# Variants of a minibinder against the phosphatase NudJ

The starting design was a helical minibinder of 90 residues, which lay mainly with its third and fourth helices against the phosphatase NudJ from Betaproteobacteria. All structures and binding outcomes described here were computed, and none was measured.

Target sequence: MNPETWAAHVTVAAIVERDGRFLLVEEHTDDGLRLNQPAGHLEAGETLAEAVVRETLEESAHPFTPEALVGVYMTHFERPARSDAGGAGDASGAAQDPSGSPASGVTYLRFTYCGSSGEADANRALDPDIVRTLWMSADELRACPERHRTPLVMRCIDDYLAGRRFPLDFVHTHSVGPTRSSKSGNP

Starting design: MTREELIREFRKALAELRAMNEEEKADLAASPRYQEMRMLLRQVQRLFFDAAMEPEGGSPDEFDRLEREYAEVALLLYDVKMAGARRRAQ

Predicted starting complex, target first:
């Protein structure tokens, strides 16, 4: 990756628990159908809380009220070296060293919130890649790890069940969006 | 839509966005084409995540280019959103 354009991918995810079951989405991926919390990228001009409310609504049709941050999870995906040093056709395909430079890898930073939800809006269509929503117990989810989008799907649930909670203002949001900063005209 | 078709449509959107002035951006913000472009952006986001987990297809140079183009489209679509908001506030 060119250093002038390098950036981490910032994502948000929502944990909604109801009667001992968790809201999940089943989505199409290159590797088939996979389970995740409602989740997606932070978009320009949004706060993290706004992003998680929007993603939960888009992917599950549920309104979401964030109540706490469960955790922030960093994943770095190493890319194969760009050099021509042999190794083409290596059947293992395994990454050699996850400590590669930022220019050669991709970083995802996932902010997982928990909170409450109202009923799904029956009139709202889900995002095209979302097949359906599901309510699963932790035991049901733990029993099918091959169906998870990533290991973080279960890790976030385990941290939530262990009681990990940070107040929403743990992430301080300073003057975001047009309603506040654009009015002053001062950088 | 194949990966190649997605990238082609995404680059067409980038070319359209690069050519727009403030009035055209405000017009775009209210049109179905804006939502189409937002959908293309989200599809490219999924392409990056799938590629990050299995870095097998495409050349590294092509992915670096696509990441730069992605960043530019994301900023231009935010500009479109803001142009629409400024027009509604008038």
């Amino acid at each position: 990756m060119n250093p002038e354009t390098w950036a981490a991918h910032v994502t948000v995810a929502a944990i909604v628990e109801r009667d001992g079951r968790f809201l999940l989405v089943e989505e199409h991926t290159d590797d088939g159908l996979r389970l995740n919390q409602p989740a997606g990228h932070l978009e320009a001009g949004e706060t993290l809380a706004e992003a998680v409310v929007r993603e939960t609504l888009e992917e599950s049709a549920h309104p979401f009220t964030p109540e706490a941050l469960v955790g922030v999870y960093m994943t770095h995906f190493e890319r194969p070296a760009r050099s021509d040093a042999g190794g083409a056709g290596d059947a293992s395909g395994a990454a050699q060293d996850p400590s590669g430079s930022p220019a050669s890898g991709v970083t995802y930073l996932r902010f997982t919130y928990c909170g409450s939800s109202g009923e799904a809006d029956a009139n709202r269509a889900l995002d095209p890649d979302i097949v359906r929503t599901l309510w699963m117990s932790a035991d049901e989810l733990r029993a099918c790890p091959e169906r998870h989008r990533t290991p973080l799907v279960m890790r976030c649930i385990d941290d939530y069940l262990a009681g990990r909670r940070f107040p929403l203002d743990f992430v301080h949001t300073h003057s975001v969006g047009p309603t506040r900063s654009s009015k002053s005209g001062n950088p | 839509m194949t990966r190649e078709e997605l990238i082609r449509e995404f680059r067409k959107a980038l070319a359209e966005l690069r050519a727009m002035n403030e009035e055209e951006k405000a017009d775009l913000a209210a049109s179905p084409r804006y939502q189409e472009m937002r959908m293309l952006l989200r599809q490219v986001q999924r392409l990056f995540f799938d590629a990050a987990m299995e870095p097998e297809g495409g050349s590294p140079d092509e992915f670096d280019r696509l990441e730069r183009e992605y960043a530019e489209v994301a900023l231009l679509l935010y500009d479109v959103k803001m142009a629409g908001a400024r027009r509604r506030a008038q």

On helix 3, the binder's Arg38, Arg42 and Arg46 faced acidic target residues, while its Phe49 rested against a partly aromatic patch. The following loop ran past the target's Asp31 and Pro80, and helix 4 presented acidic side chains to the target's Arg79 and Arg82. Each variant was made from, and compared with, the best design up to that point, called the template.

1. F49P and Y78F together had a strongly negative predicted effect. In the template, Phe49 lay against the target's Phe77, Tyr108, Arg149 and Thr150, and Tyr78 against the target's Ala44 and Gly45. The variant could not be placed reliably. Proline removes the aromatic ring and tends to disrupt a helix, making F49P the likelier cause, although the edits were not separated.

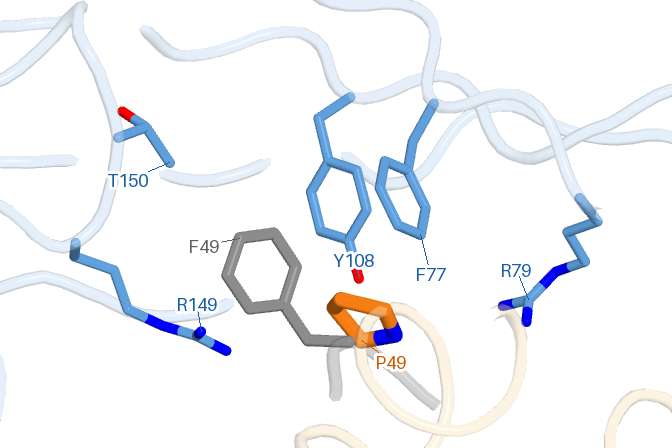
F49P near target Phe77, Arg79, Tyr108, Arg149 and Thr150, with the old side chain gray, the new one orange and target residues blue. The close-ups each come from a single predicted structure, whose polar contacts are dashed; the description keeps to bonds found in a majority of the models.

2. With R46V and F49D, the design was predicted to bind far worse. Arg46 had formed salt bridges with the target's Asp127 and Asp129, which valine cannot do, and aspartate put a charge where Phe49 had met aromatic rings. No dependable binding geometry emerged, and either edit could have been responsible.

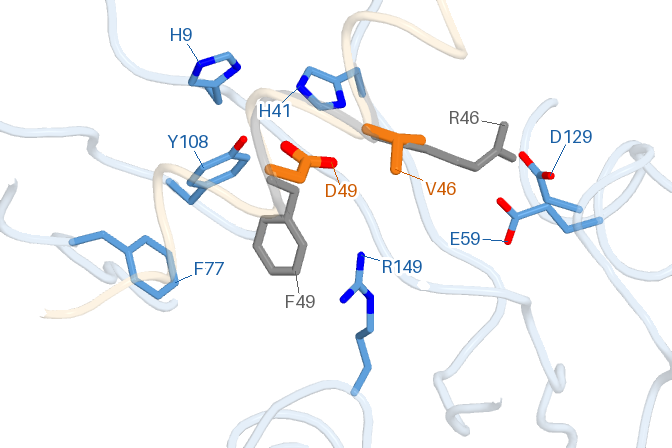
R46V and F49D laid onto the template's pose, with target residues including Glu59, Phe77, Tyr108 and Asp129.

3. E54N improved the modelled interface greatly. Glu54, in the loop after helix 3, had held its negative charge close to the target's Asp31. Asparagine formed a hydrogen bond to that residue instead, and the binder's Met53 gained contact with the target's Thr150. The long acidic side chain had probably reached into a repulsive position, a strain the shorter amide relieved. This variant became the template.

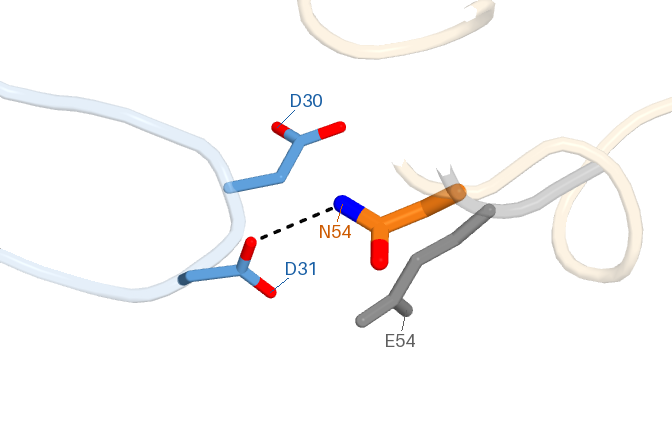
E54N beside target Asp30 and Asp31.

4. R42A made predicted affinity much lower. From helix 3, Arg42 had paired with the target's Glu58 and Asp127, whereas alanine only grazed Asp127. The binder's Met39 and Gln43 gained contacts with the target's Asp127 and Pro128, respectively, but these apparently could not replace a positive charge between the acids.

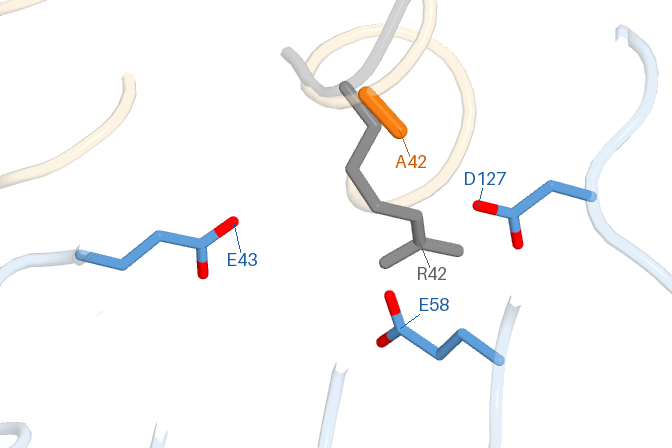
R42A with target Glu43, Glu58 and Asp127.

5. The R46F variant was far inferior by the score. In the current template, Arg46 made salt bridges to the target's Glu27, Glu59, Asp127 and Asp129. Phenylalanine still leaned on Asp129 but offered no countercharge, which suggests that this acidic cluster needed more than bulk from the binder.

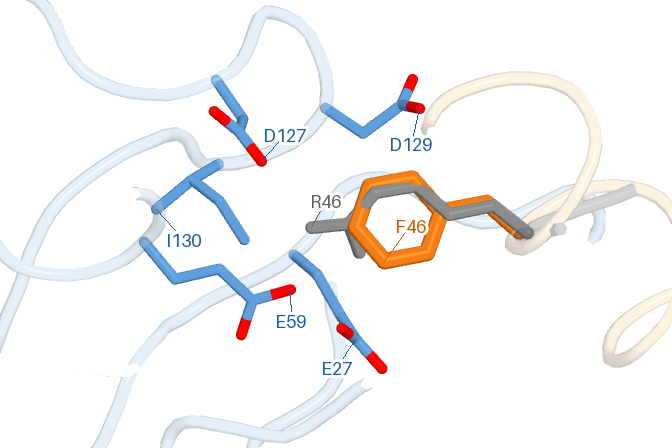
R46F among target Glu27, Glu59, Asp127, Asp129 and Ile130.

6. R42K with Q43R gave higher predicted affinity. Lys42 kept the salt bridges to the target's Glu58 and Asp127 and added one to Glu55, though it also approached the target's like-charged Arg54. Gln43 had only brushed the target's Pro128 and Asp129, while Arg43 formed a salt bridge with Asp129. Elsewhere, the binder's Arg46 lost its link to target Asp127, and its Phe48 left target His9. Extra positive charge on an acidic surface plausibly helped, but neither edit can be credited alone. Both were carried forward.

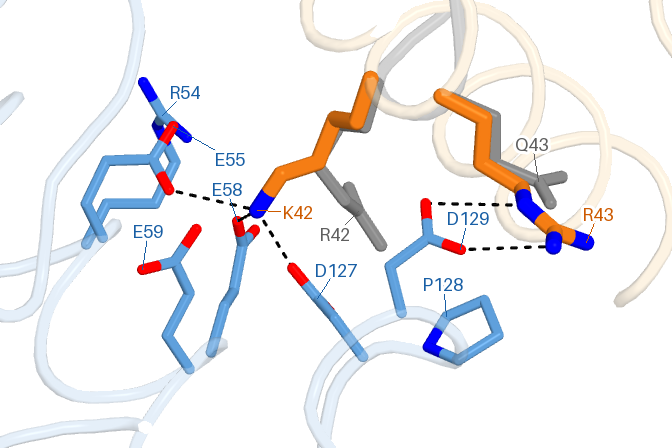
R42K and Q43R with target residues including Arg54, Glu55, Glu58, Asp127 and Asp129.

7. Under D50R and P60S, the modelled interface deteriorated sharply. Asp50, on helix 3, had touched the target's Thr29 and Asp30, hydrogen-bonded to the Asp30 backbone and paired with the target's Arg149. Arginine turned the like-charge encounter with Asp30 into a salt bridge, but gave up the backbone bond and the links to Thr29 and Arg149. On helix 4, Ser60 met the target's Arg82 more fully than proline had. The binder also shifted, and its Met53 parted from target Thr150. Losing the Asp50 network is a plausible cause, though P60S may have contributed.

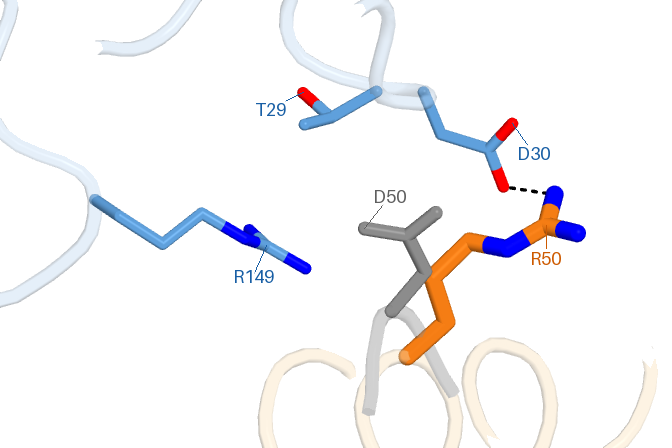
D50R beside target Thr29, Asp30 and Arg149.

8. R3K was predicted to bind better. Arginine and lysine at this helix 1 position both formed a salt bridge with the target's Asp30, so the local contact does not explain the gain. Farther away, the binder's Phe48 met target Val106, and its Pro60 and Phe63 met target Pro80. A backbone hydrogen bond from Phe49 to target Tyr108 disappeared, as did the contact of Met53 with target Thr150. The edit joined the template.

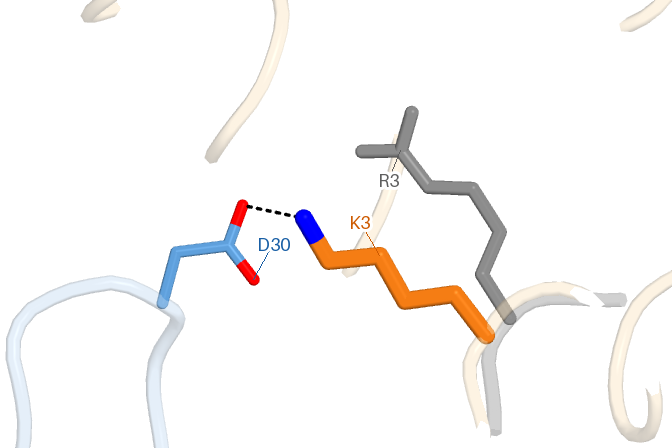
R3K facing target Asp30.

9. D61E left predicted affinity essentially unchanged, and the template kept aspartate. On helix 4, Asp61 had formed a salt bridge with the target's Arg82, while glutamate found no lasting partner. That bridge therefore seemed to contribute little.

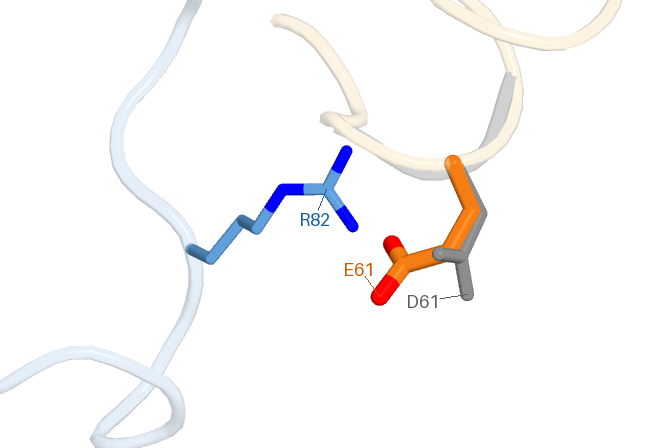
D61E near target Arg82.

10. The predicted effect of D50L with D61T was strongly negative. Leucine still touched the target's Asp30 but could neither bond to its backbone nor pair with the target's Arg149, and Thr61 lost hold of target Arg82. The binder's Lys3, Phe48 and Phe63 also lost their respective contacts with target Asp30, Val106 and Pro80. Since D61E had given up the Arg82 bridge without penalty, suspicion falls mainly on D50L, although it was not tested alone.

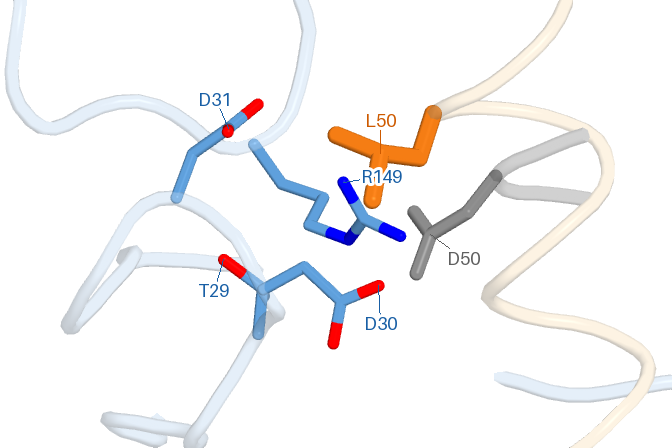
D50L with target Thr29, Asp30, Asp31 and Arg149.

11. D61Q was level with the template by the score and was not retained. Glutamine made no persistent contact in place of the bridge to target Arg82, and the binder's Met39 drew away from target Asp127 and Pro128. Even the negative charge at position 61 appeared dispensable.

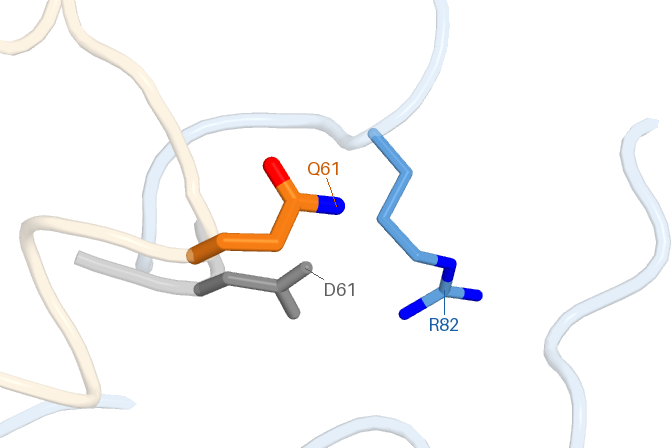
D61Q near target Arg82.

12. Q45Y was predicted to bind much worse. Gln45, on helix 3, had rested against the target's His41. Tyrosine kept that contact and reached the target's Tyr108, and the binder's Tyr70 gained a hydrogen bond to His41. On helix 4, however, Pro60 separated from target Pro80 and Arg82, and Phe63 from Pro80. The larger ring may have levered that part of the binder off the target loop, costing more than the new contacts returned.

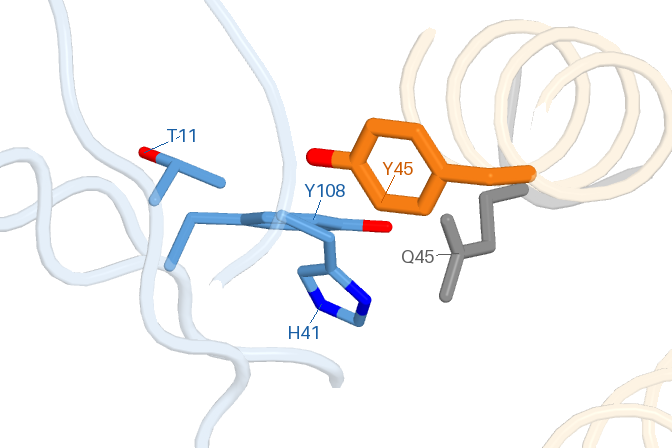
Q45Y with target Thr11, His41 and Tyr108.

13. M82I had a neutral predicted effect, so the template stood. Neither methionine nor isoleucine at this helix 4 position engaged the target consistently, as would fit an exchange of hydrophobic side chains outside the interface.

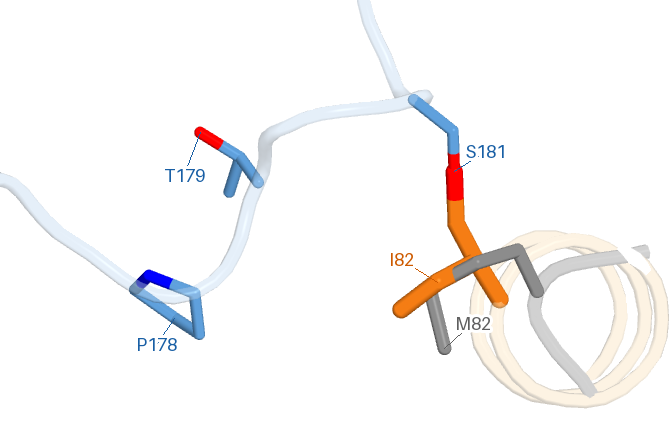
M82I with target Pro178, Thr179 and Ser181.

14. With N54D, the modelled interface neither improved nor deteriorated appreciably, and the template kept asparagine. The hydrogen bond to the target's Asp31 gave way to backbone hydrogen bonds from the binder's Asp54 and Ala51 to the target's Arg79. Meanwhile the binder's Pro55, Pro60 and Phe63 left target Pro80. An acid was thus tolerated here, perhaps because aspartate, unlike the original glutamate, settled away from Asp31.

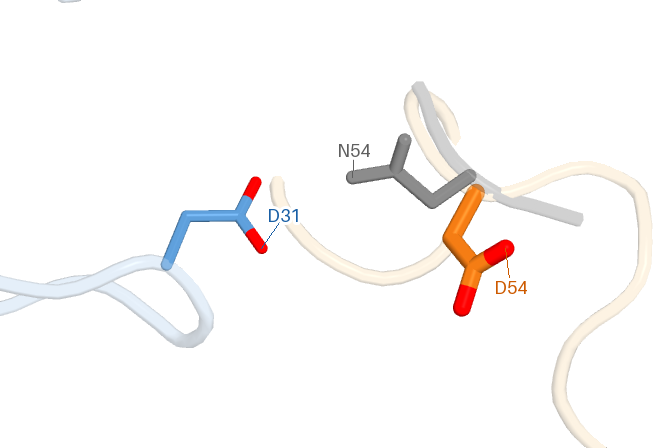
N54D beside target Asp31.

15. R38K was predicted to bind about as well as the template and was not carried forward. Arg38, on helix 3, had bridged to the target's Glu43 and Glu58 while lying near its Arg54. Lysine kept only the Glu43 bridge but escaped the like charge, and the binder's Lys42 gained a bridge to target Glu59. These changes may have cancelled out.

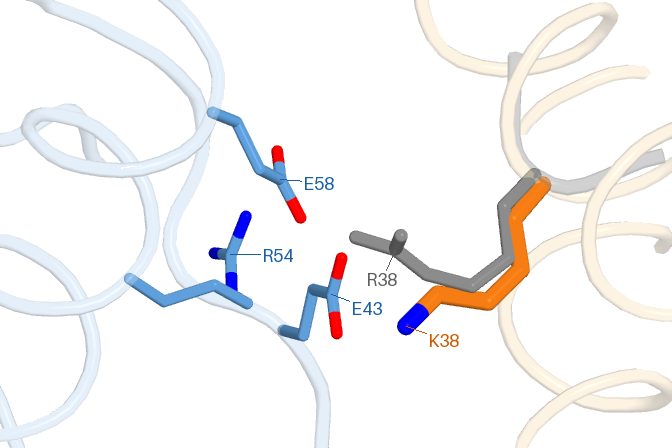
R38K with target Glu43, Arg54 and Glu58.

16. M39Q made no real difference to predicted affinity, and methionine stayed. On helix 3, Met39 had lain against the target's Asp127 and Pro128. Glutamine preserved the Pro128 contact and hydrogen-bonded to Asp127, suggesting that a polar side chain of similar length served equally well.

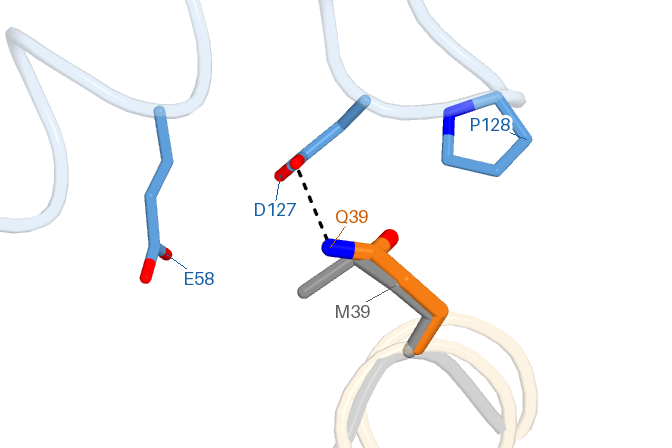
M39Q with target Glu58, Asp127 and Pro128.

17. F48Y was comparable to the template by the score and did not replace it. Phe48, on helix 3, had touched the target's Val106, and tyrosine reached the target's His9 as well. The site seemed to have room for the hydroxyl group without benefiting from it.

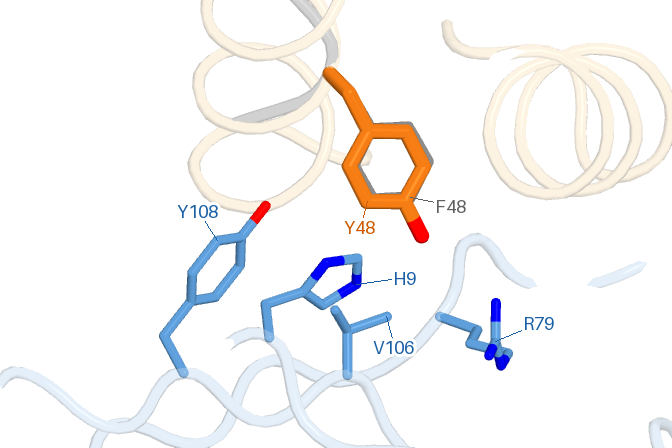
F48Y among target His9, Arg79, Val106 and Tyr108.

The best design overall was variant 8, carrying R3K, R42K, Q43R and E54N. It was predicted to bind far better than the starting design, and its interface was modelled with confidence.

Final design: MTKEELIREFRKALAELRAMNEEEKADLAASPRYQEMRMLLKRVQRLFFDAAMNPEGGSPDEFDRLEREYAEVALLLYDVKMAGARRRAQ

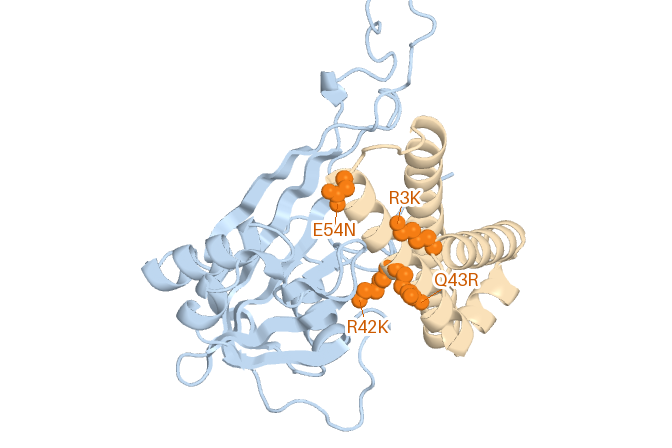
The final complex, with the target pale blue, the binder pale orange and side chains that differ from the start as orange spheres.

Against this target, the predictions favored a helix that presents positive side chains to the acidic surface formed by the target's Glu27, Glu55, Glu58, Glu59, Asp127 and Asp129. The evidence was clearest at binder positions 42 and 46, and the preferred combination was Lys42, Arg43 and Arg46. Further along the helix, they favored an aromatic Phe49 against target Phe77 and Tyr108, and an acidic Asp50 linking target Arg149 with the Asp30 backbone, though both conclusions rest on paired edits. Lysine was preferred to arginine at binder position 3, and a short asparagine or aspartate to glutamate at 54.

Binder positions 38, 39, 48, 61 and 82 tolerated the single edits tried, with no predicted gain. The predictions argued against removing the charge at 42 or 46, replacing Phe49 or Asp50, and placing a bulky tyrosine at 45, where glutamine sat better against the target's His41.